The target was a MarR family DNA-binding transcriptional regulator from Paenibacillus.

Target sequence: MESPLYPIYTSFREVNQTIKRILRTNAEAVGLSHVQFTILRLLKNCPGTNVTELAERMQQTNSSVSVAIEQLVGMGLVDRIRSDEDRRNVKLNLTERGTEKVKLSMNEDSHLYKQLVRILKVPPQEIQNMLDTHQKILDQLNAKEE

Starting binder sequence: SDEKLIEMVVKAYKEEGKSPMEAMWMVMQKTGANKEEAKVMADALEKAADESGSKDDQLVVQIIKKRLQ

Computed backbone of the complex, before any changes:
């Protein structure tokens, strides 16, 4: 028996899966896997993070993220930086090439940009109404039970 | 500098036919602008959208500003 909530759940899933496919295609266009591309975007926004923090944010295993980091270091896109205070605490930063790769992957010629601007064909009032509704749903789902 | 960022984003909007969202995206990717710099750009776009009279562009700017809060 179909729940009255099923259309809502499937709509969210379809939108999310479509965005994930766009991100994956964008990563491939610049020679990266989805995991590698996600790491570069996170490091752009949060330089100096480590493998454990990345894995947590990405909901990936430390082993999976470590493999991708090793690949990115080998490609010259990421550097490992040893902490002065704890030599075992390895921090991760984008190299100059890594920074340029992220810029290339997100500029107005990128697949990501070209696909996401298609959302702007939806009237802005409808976009605002959707964002407001999403926030109301989040507020309900995050409310404490009494 | 804030003046250069403002010039770039307003030029993209007024002269290159970009929507406010496209202008913000483009300048932020080119310059690496931080959140505070993005707020400055959004304020400049708000003025430009108000001058143009476009209600759609004005709403897009408000969406941008809300996300920067």
């Amino acid at each position: 028996m179909e729940s009255p909530l099923y259309p809502i759940y499937t709509s969210f899933r379809e939108v999310n899966q479509t965005i994930k496919r766009i991100l994956r295609t964008n990563a491939e266009a610049v020679g990266l896997s989805h995991v590698q591309f996600t790491i570069l975007r996170l490091l752009k926004n949060c330089p100096g993070t480590n493998v454990t923090e990345l894995a947590e944010r990405m909901q990936q295993t430390n082993s999976s993220v470590s493999v991708a980091i090793e690949q990115l270091v080998g490609m010259g896109l990421v550097d490992r930086i040893r902490s002065d205070e704890d030599r075992r605490n390895v921090k991760l930063n984008l190299t100059e090439r890594g920074t340029e790769k992220v810029k290339l992957s997100m500029n107005e010629d990128s697949h990501l940009y070209k696909q996401l601007v298609r959302i702007l064909k939806v009237p802005p009032q409808e976009i605002q109404n959707m964002l407001d509704t999403h926030q109301k749903i989040l507020d309900q789902l995050n409310a404490k039970e009494e | 500098s804030d003046e250069k960022l403002i010039e770039m984003v307003v030029k993209a909007y007024k002269e290159e036919g970009k929507s406010p969202m496209e202008a913000m995206w483009m300048v932020m990717q080119k310059t690496g602008a931080n959140k505070e710099e993005a707020k400055v750009m959004a304020d400049a776009l708000e003025k430009a959208a108000d001058e143009s009279g476009s209600k759609d562009d004005q709403l897009v700017v408000q969406i941008i500003k809300k996300r920067l809060q």

Every verdict on binding here, like every structure, came from a computed prediction rather than a measurement.

## Trial 1: L59E

L59E, in the binder's fourth helix, weakened predicted binding relative to the start. It exchanged a hydrophobic side chain for a negatively charged one, but neither version could be placed reliably on the target, so no contact explained the loss.

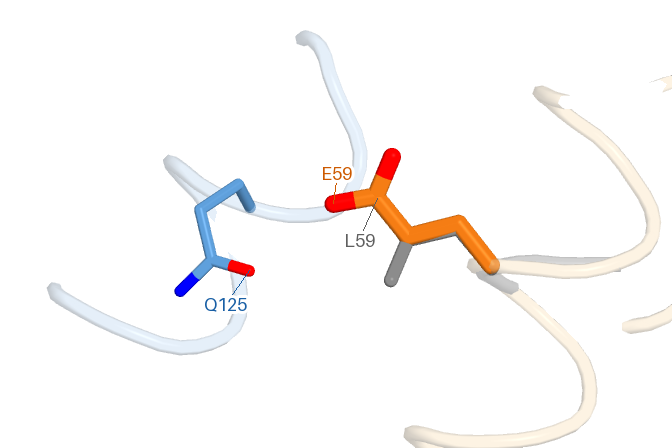
L59E near target Gln125, with the old binder laid onto the new pose, the old side chain in gray, the new one in orange and the target in blue. The close-ups each come from a single predicted structure, whose polar contacts are dashed; the text counts only contacts that most of the models share.

## Trial 2: K66R

With K66R, also in helix 4, predicted affinity stayed about the same. Lysine and arginine are both long and positively charged, so the chemistry changed little. The binding mode remained uncertain, and the start stayed the running best.

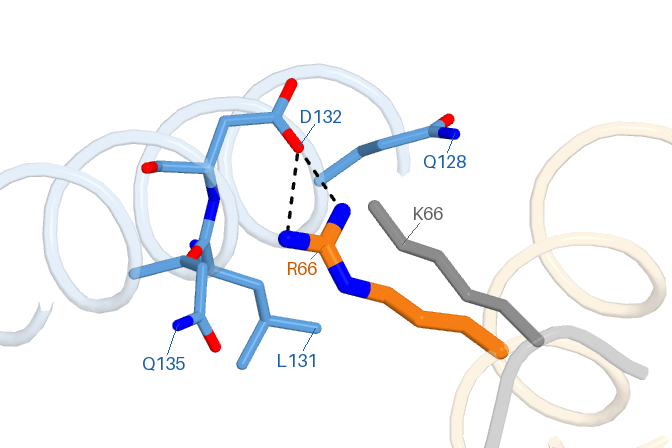
K66R with target Gln128, Leu131, Asp132 and Gln135.

## Trial 3: W25L

The helix 2 replacement W25L ranked worse. Leucine kept the position hydrophobic but gave up tryptophan's broad ring and its hydrogen bond donor. Without a dependable model of either complex, it was unclear which loss mattered.

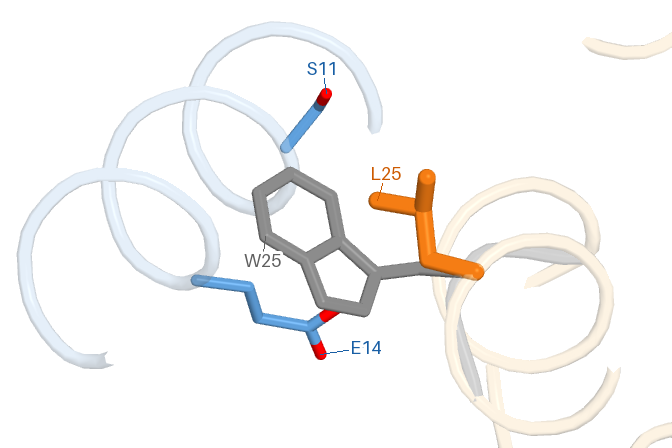
W25L with target Ser11 and Glu14, the old binder overlaid on the new pose.

## Trial 4: D56M

D56M was expected to hurt binding. A short, acidic side chain in helix 4 became a longer, nonpolar one, and the binder still had no well-defined place on the target.

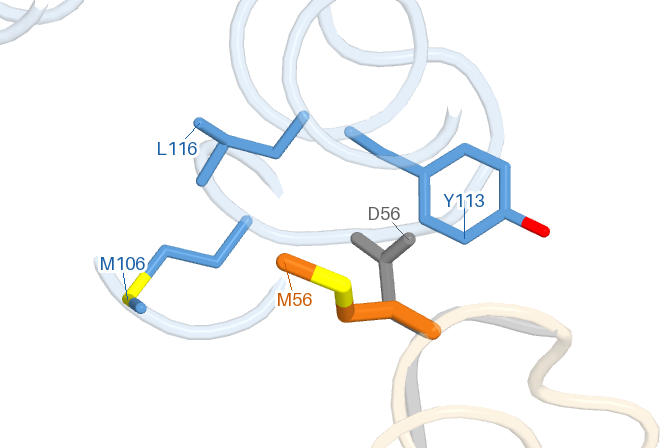
D56M with target Met106, Tyr113 and Leu116, the old binder superimposed on the new pose.

## Trial 5: D56L

Predicted affinity was lower with D56L as well. Branched leucine and flexible methionine had both fallen short of aspartate, suggesting that hydrophobicity was unhelpful here, though the docking was too uncertain to show why.

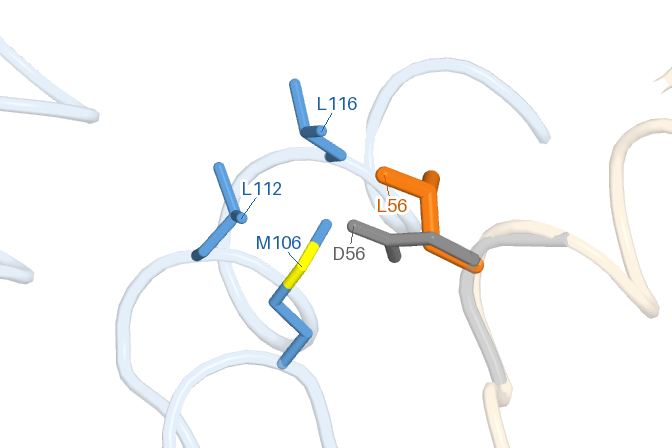
D56L beside target Met106, Leu112 and Leu116, with the old binder aligned to the new pose.

## Trial 6: K66F

K66F gave weaker predicted binding. Arginine had been tolerated at this helix 4 position, so it may prefer a charged, flexible side chain to an aromatic ring. There were no trustworthy contacts against which to check that idea.

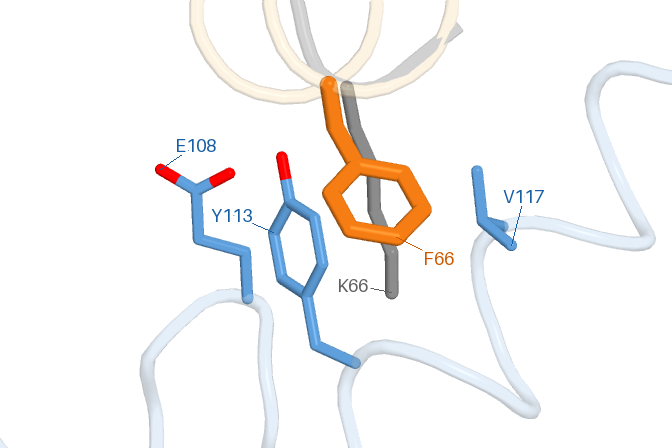
K66F with target Glu108, Tyr113 and Val117, the old binder laid onto the new pose.

## Trial 7: E22T

E22T, in helix 2, ranked worse than the running best. Threonine lacks glutamate's charge and reach and is generally less suited to a helix. Any of these could have contributed, but the binder's placement remained unresolved.

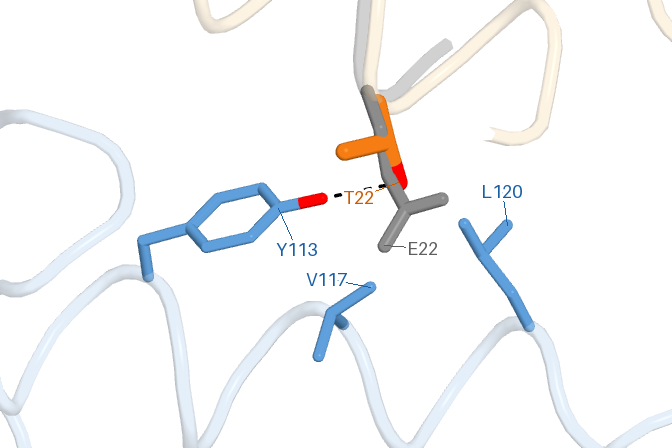
E22T with target Tyr113, Val117 and Leu120.

## Trial 8: K18Y

The loop replacement K18Y lowered predicted affinity. It removed a positive charge and added an aromatic ring, but neither complex was modelled firmly enough to tie the result to a target residue.

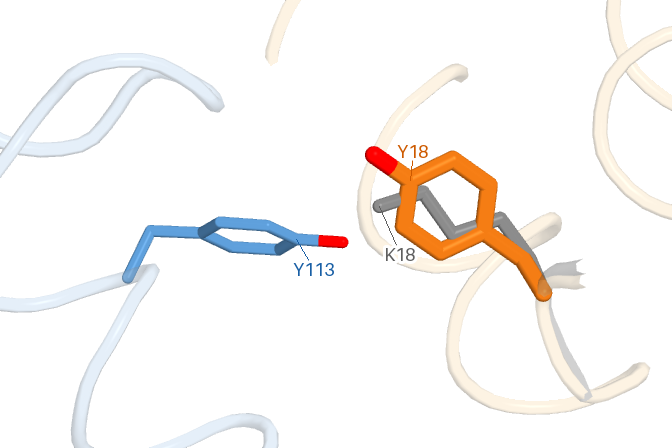
K18Y near target Tyr113, with the old binder overlaid on the new pose.

## Trial 9: I63V

Predicted binding was weaker after I63V. This helix 4 side chain stayed branched and hydrophobic while losing one carbon. Its reach may have mattered, although the structures were too doubtful to confirm that.

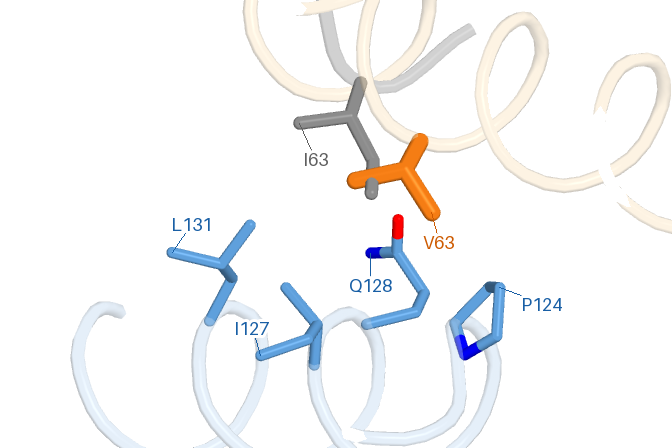
I63V with target Pro124, Ile127, Gln128 and Leu131.

## Trial 10: W25M

W25M ranked worse, leaving the start as the running best. Again no reliable binding mode emerged. With methionine and leucine both trailing tryptophan, binder position 25 seemed to need something beyond a nonpolar side chain.

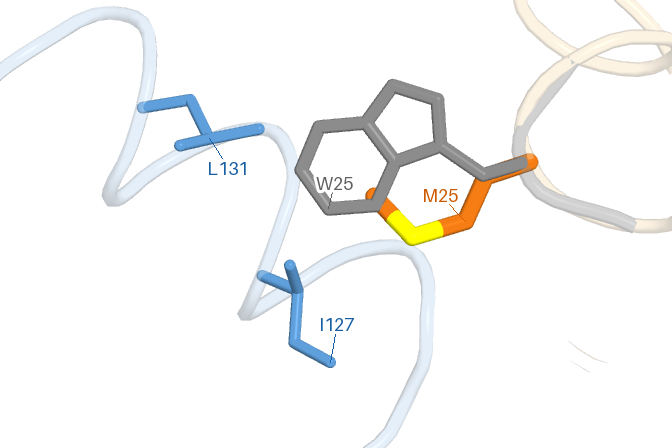
W25M with target Ile127 and Leu131, the old binder superimposed on the new pose.

## Trial 11: M26V

M26V strengthened predicted binding and became the running best. Where the start had no settled placement, this design had a credible one, with Val26 in helix 2 resting against target Tyr113. A compact hydrophobic side chain may have let the helix approach that ring more easily than the longer methionine did.

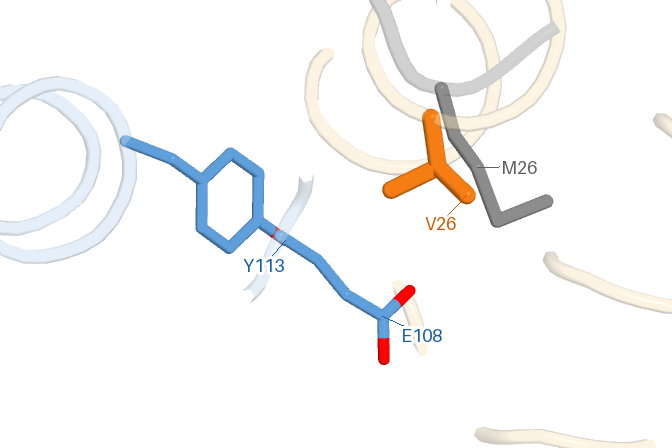
M26V with target Glu108 and Tyr113.

## Trial 12: E22R

Predicted affinity was far lower when E22R was added. In the running best, binder Glu22 hydrogen-bonded to target Tyr113 and lay against target Val117. With arginine, the whole binding mode became uncertain.

A carboxylate is a good acceptor for a tyrosine hydroxyl, whereas arginine is a bulkier donor of opposite charge. A need for an acceptor with enough reach would also fit the earlier result with threonine.

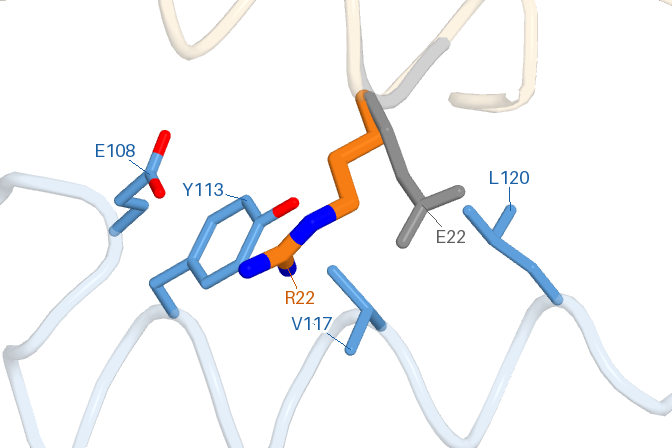
E22R with target Glu108, Tyr113, Val117 and Leu120, the variant laid onto the earlier design's pose.

## Trial 13: D56R

D56R ranked worse. Binder Asp56 had sat against target Pro124, and the arginine variant could no longer be positioned reliably. Methionine, leucine and arginine are all larger than aspartate and all lack its negative charge, so either size or charge could have been responsible.

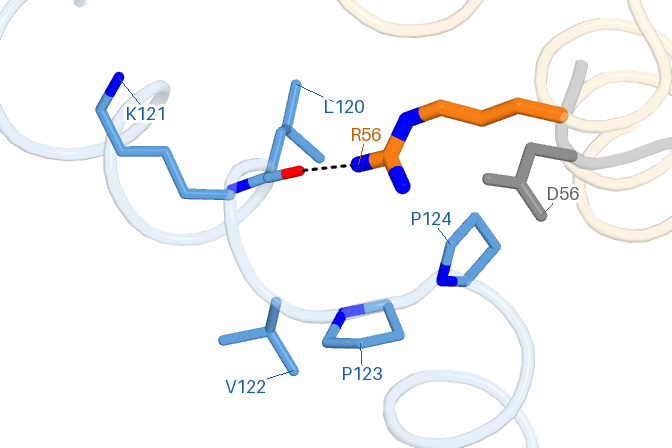
D56R beside the target stretch from Leu120 to Pro124.

## Trial 14: Q29N

Q29N made predicted binding far stronger and joined M26V in the running best. Binder Gln29, in helix 2, had simply leaned on target Met106. Asn29 touched both Lys103 and Met106 of the target and formed hydrogen bonds to their backbone.

Asparagine carries the same amide as glutamine on an arm one carbon shorter. That probably put the group at a suitable distance from the target's main chain, with less flexibility to give up on binding.

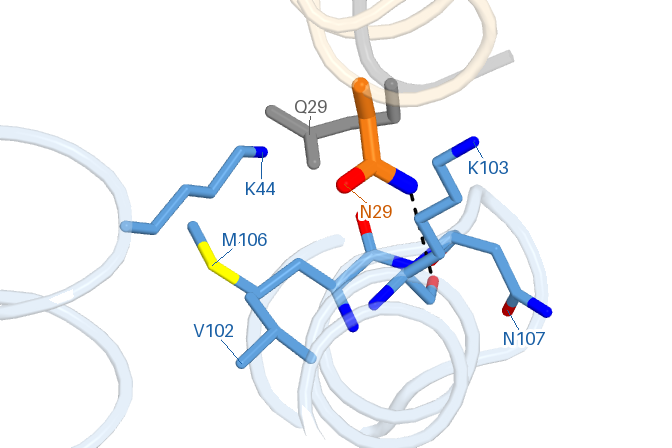
Q29N with target Lys44, Val102, Lys103, Met106 and Asn107.

## Trial 15: N29D

N29D ranked far worse, so Asn29 was kept. Binder Asp29 still touched target Lys103 and Met106 and gained a salt bridge with target Lys44, but the backbone hydrogen bonds disappeared.

Aspartate has nearly the same shape as asparagine, yet its charged side chain cannot donate a hydrogen bond to a backbone carbonyl. The salt bridge apparently did not make up for that loss.

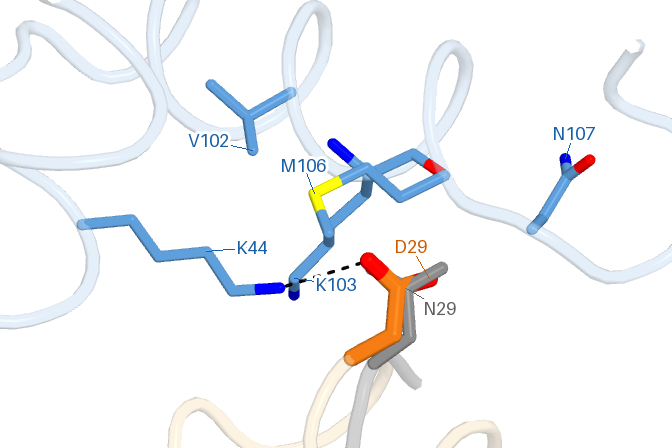
N29D among target Lys44, Val102, Lys103, Met106 and Asn107.

## Trial 16: V60L

The helix 4 replacement V60L was expected to help and was carried into the running best. Valine and leucine both met target Pro124, so the differences appeared nearby: binder Leu59 now reached target Gln128, and binder Ile63 reached target Leu131. Leucine is longer than valine and more at home in a helix, and it may have adjusted how helix 4 lay along the target.

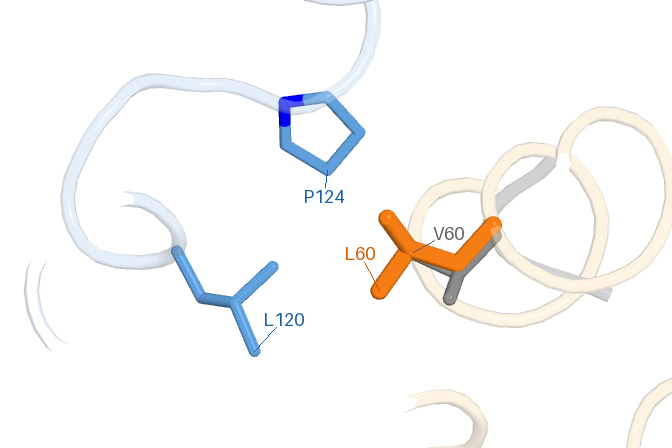
V60L with target Leu120 and Pro124.

## Trial 17: K30R

K30R left predicted binding essentially unchanged and was not kept. This helix 2 residue hydrogen-bonded to target Lys103 through its own backbone, both before and after. Since the side chain did not make the bond, swapping one basic residue for another plausibly mattered little.

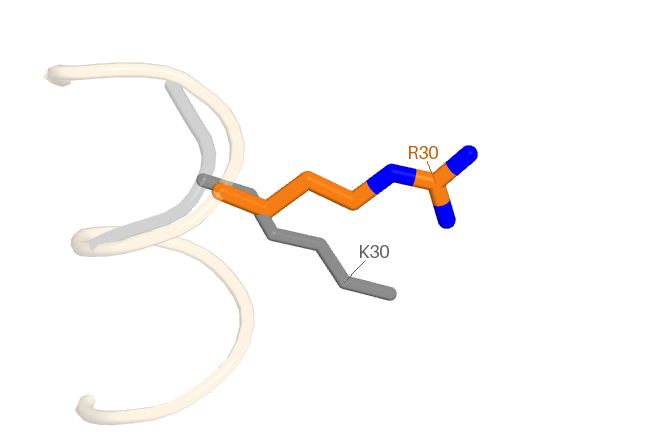
K30R, with no target residue close enough to be drawn.

## Trial 18: V26R

V26R lowered predicted affinity. Binder Val26 had touched target Glu108 and Tyr113. Arg26 stayed against Glu108 and formed a salt bridge with it, but lost the tyrosine.

The effects spread. Binder Lys18 lost its own salt bridge to Glu108, binder Glu22 left target Val117, and binder Asn29 lost its hydrogen bond to the backbone of target Met106. In exchange, binder Trp25 met Met106 and binder Lys66 formed a salt bridge with target Asp132. The long arginine seemed to disturb more than it added, consistent with the earlier preference for valine over methionine.

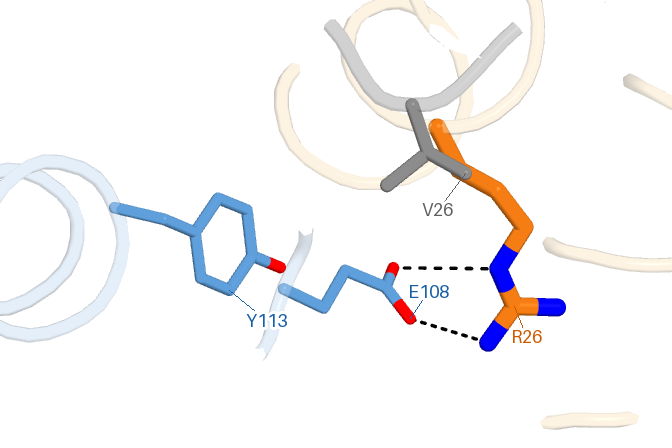
V26R with target Glu108 and Tyr113.

## Trial 19: L60F

L60F ranked about the same, and the running best retained leucine. Binder Phe60 kept the contact with target Pro124 and extended to target Leu120 and Ile127. Binder Ile63 shifted from target Leu131 to Pro124 and Ile127, while binder Leu59 lost target Gln128. The hydrophobic patch accommodated the larger ring, but the gains and losses appeared to cancel.

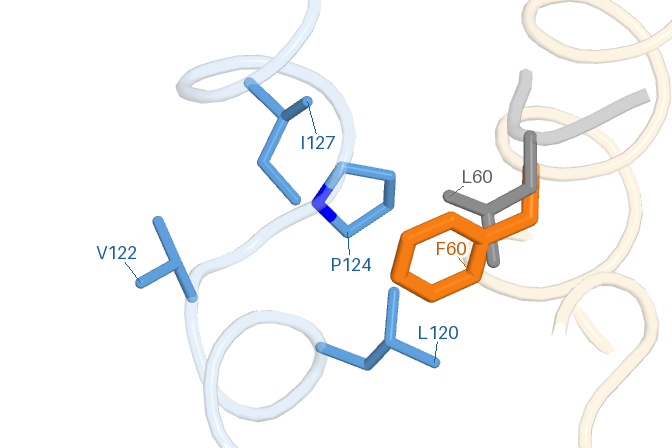
L60F with target Leu120, Val122, Pro124 and Ile127.

## The design and its interface

The best design combined M26V, Q29N and V60L. It ranked far better than the start, and its interface was predicted with confidence.

Final binder sequence: SDEKLIEMVVKAYKEEGKSPMEAMWVVMNKTGANKEEAKVMADALEKAADESGSKDDQLLVQIIKKRLQ

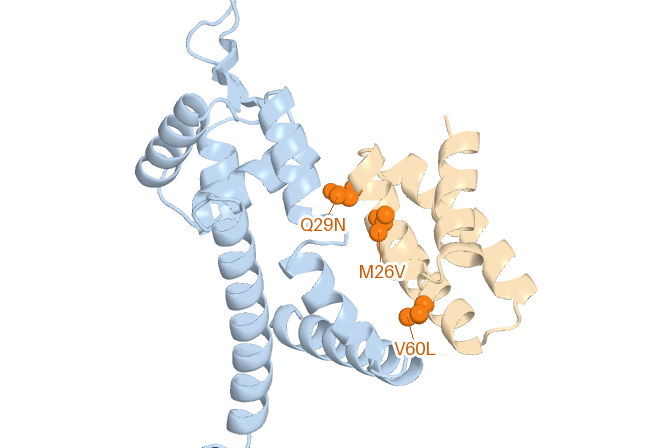
The whole final complex, with the target in pale blue, the binder in pale orange and the side chains that differ from the start as orange spheres.

On binder helix 2, the predictions favored closely matched size and hydrogen bonding. Position 29 did best with a short, neutral amide that bonded to the backbone of target Lys103 and Met106. Position 26 did best with compact valine against target Glu108 and Tyr113, and position 22 with glutamate, which bonded to Tyr113 and touched Val117. Binder Trp25 covered target Leu112, Tyr113 and Leu116 while hydrogen-bonding to the Met106 backbone, a combination that may explain why leucine and methionine ranked lower in the starting design. Binder Met21 against target Leu120 and the salt bridge from binder Lys18 to target Glu108 rounded out this region, although Met21 was never varied.

On helix 4, the predictions favored small, acidic Asp56 beside target Pro124, followed by hydrophobic side chains. Binder Leu59 lay along target Pro124, Gln125 and Gln128, leucine or phenylalanine at position 60 met Pro124, and binder Ile63 met target Gln128 and Leu131.

The models argued against arginine at binder positions 22, 26 and 56, and against aspartate or the longer glutamine at 29. With less structural support, they also disfavored aromatic residues at 18 and 66, threonine at 22, nonpolar residues at 56, glutamate at 59 and valine at 63. Designs that preserved Asn29's hydrogen bonds to the target backbone ranked better than the variants that disrupted them while adding a salt bridge.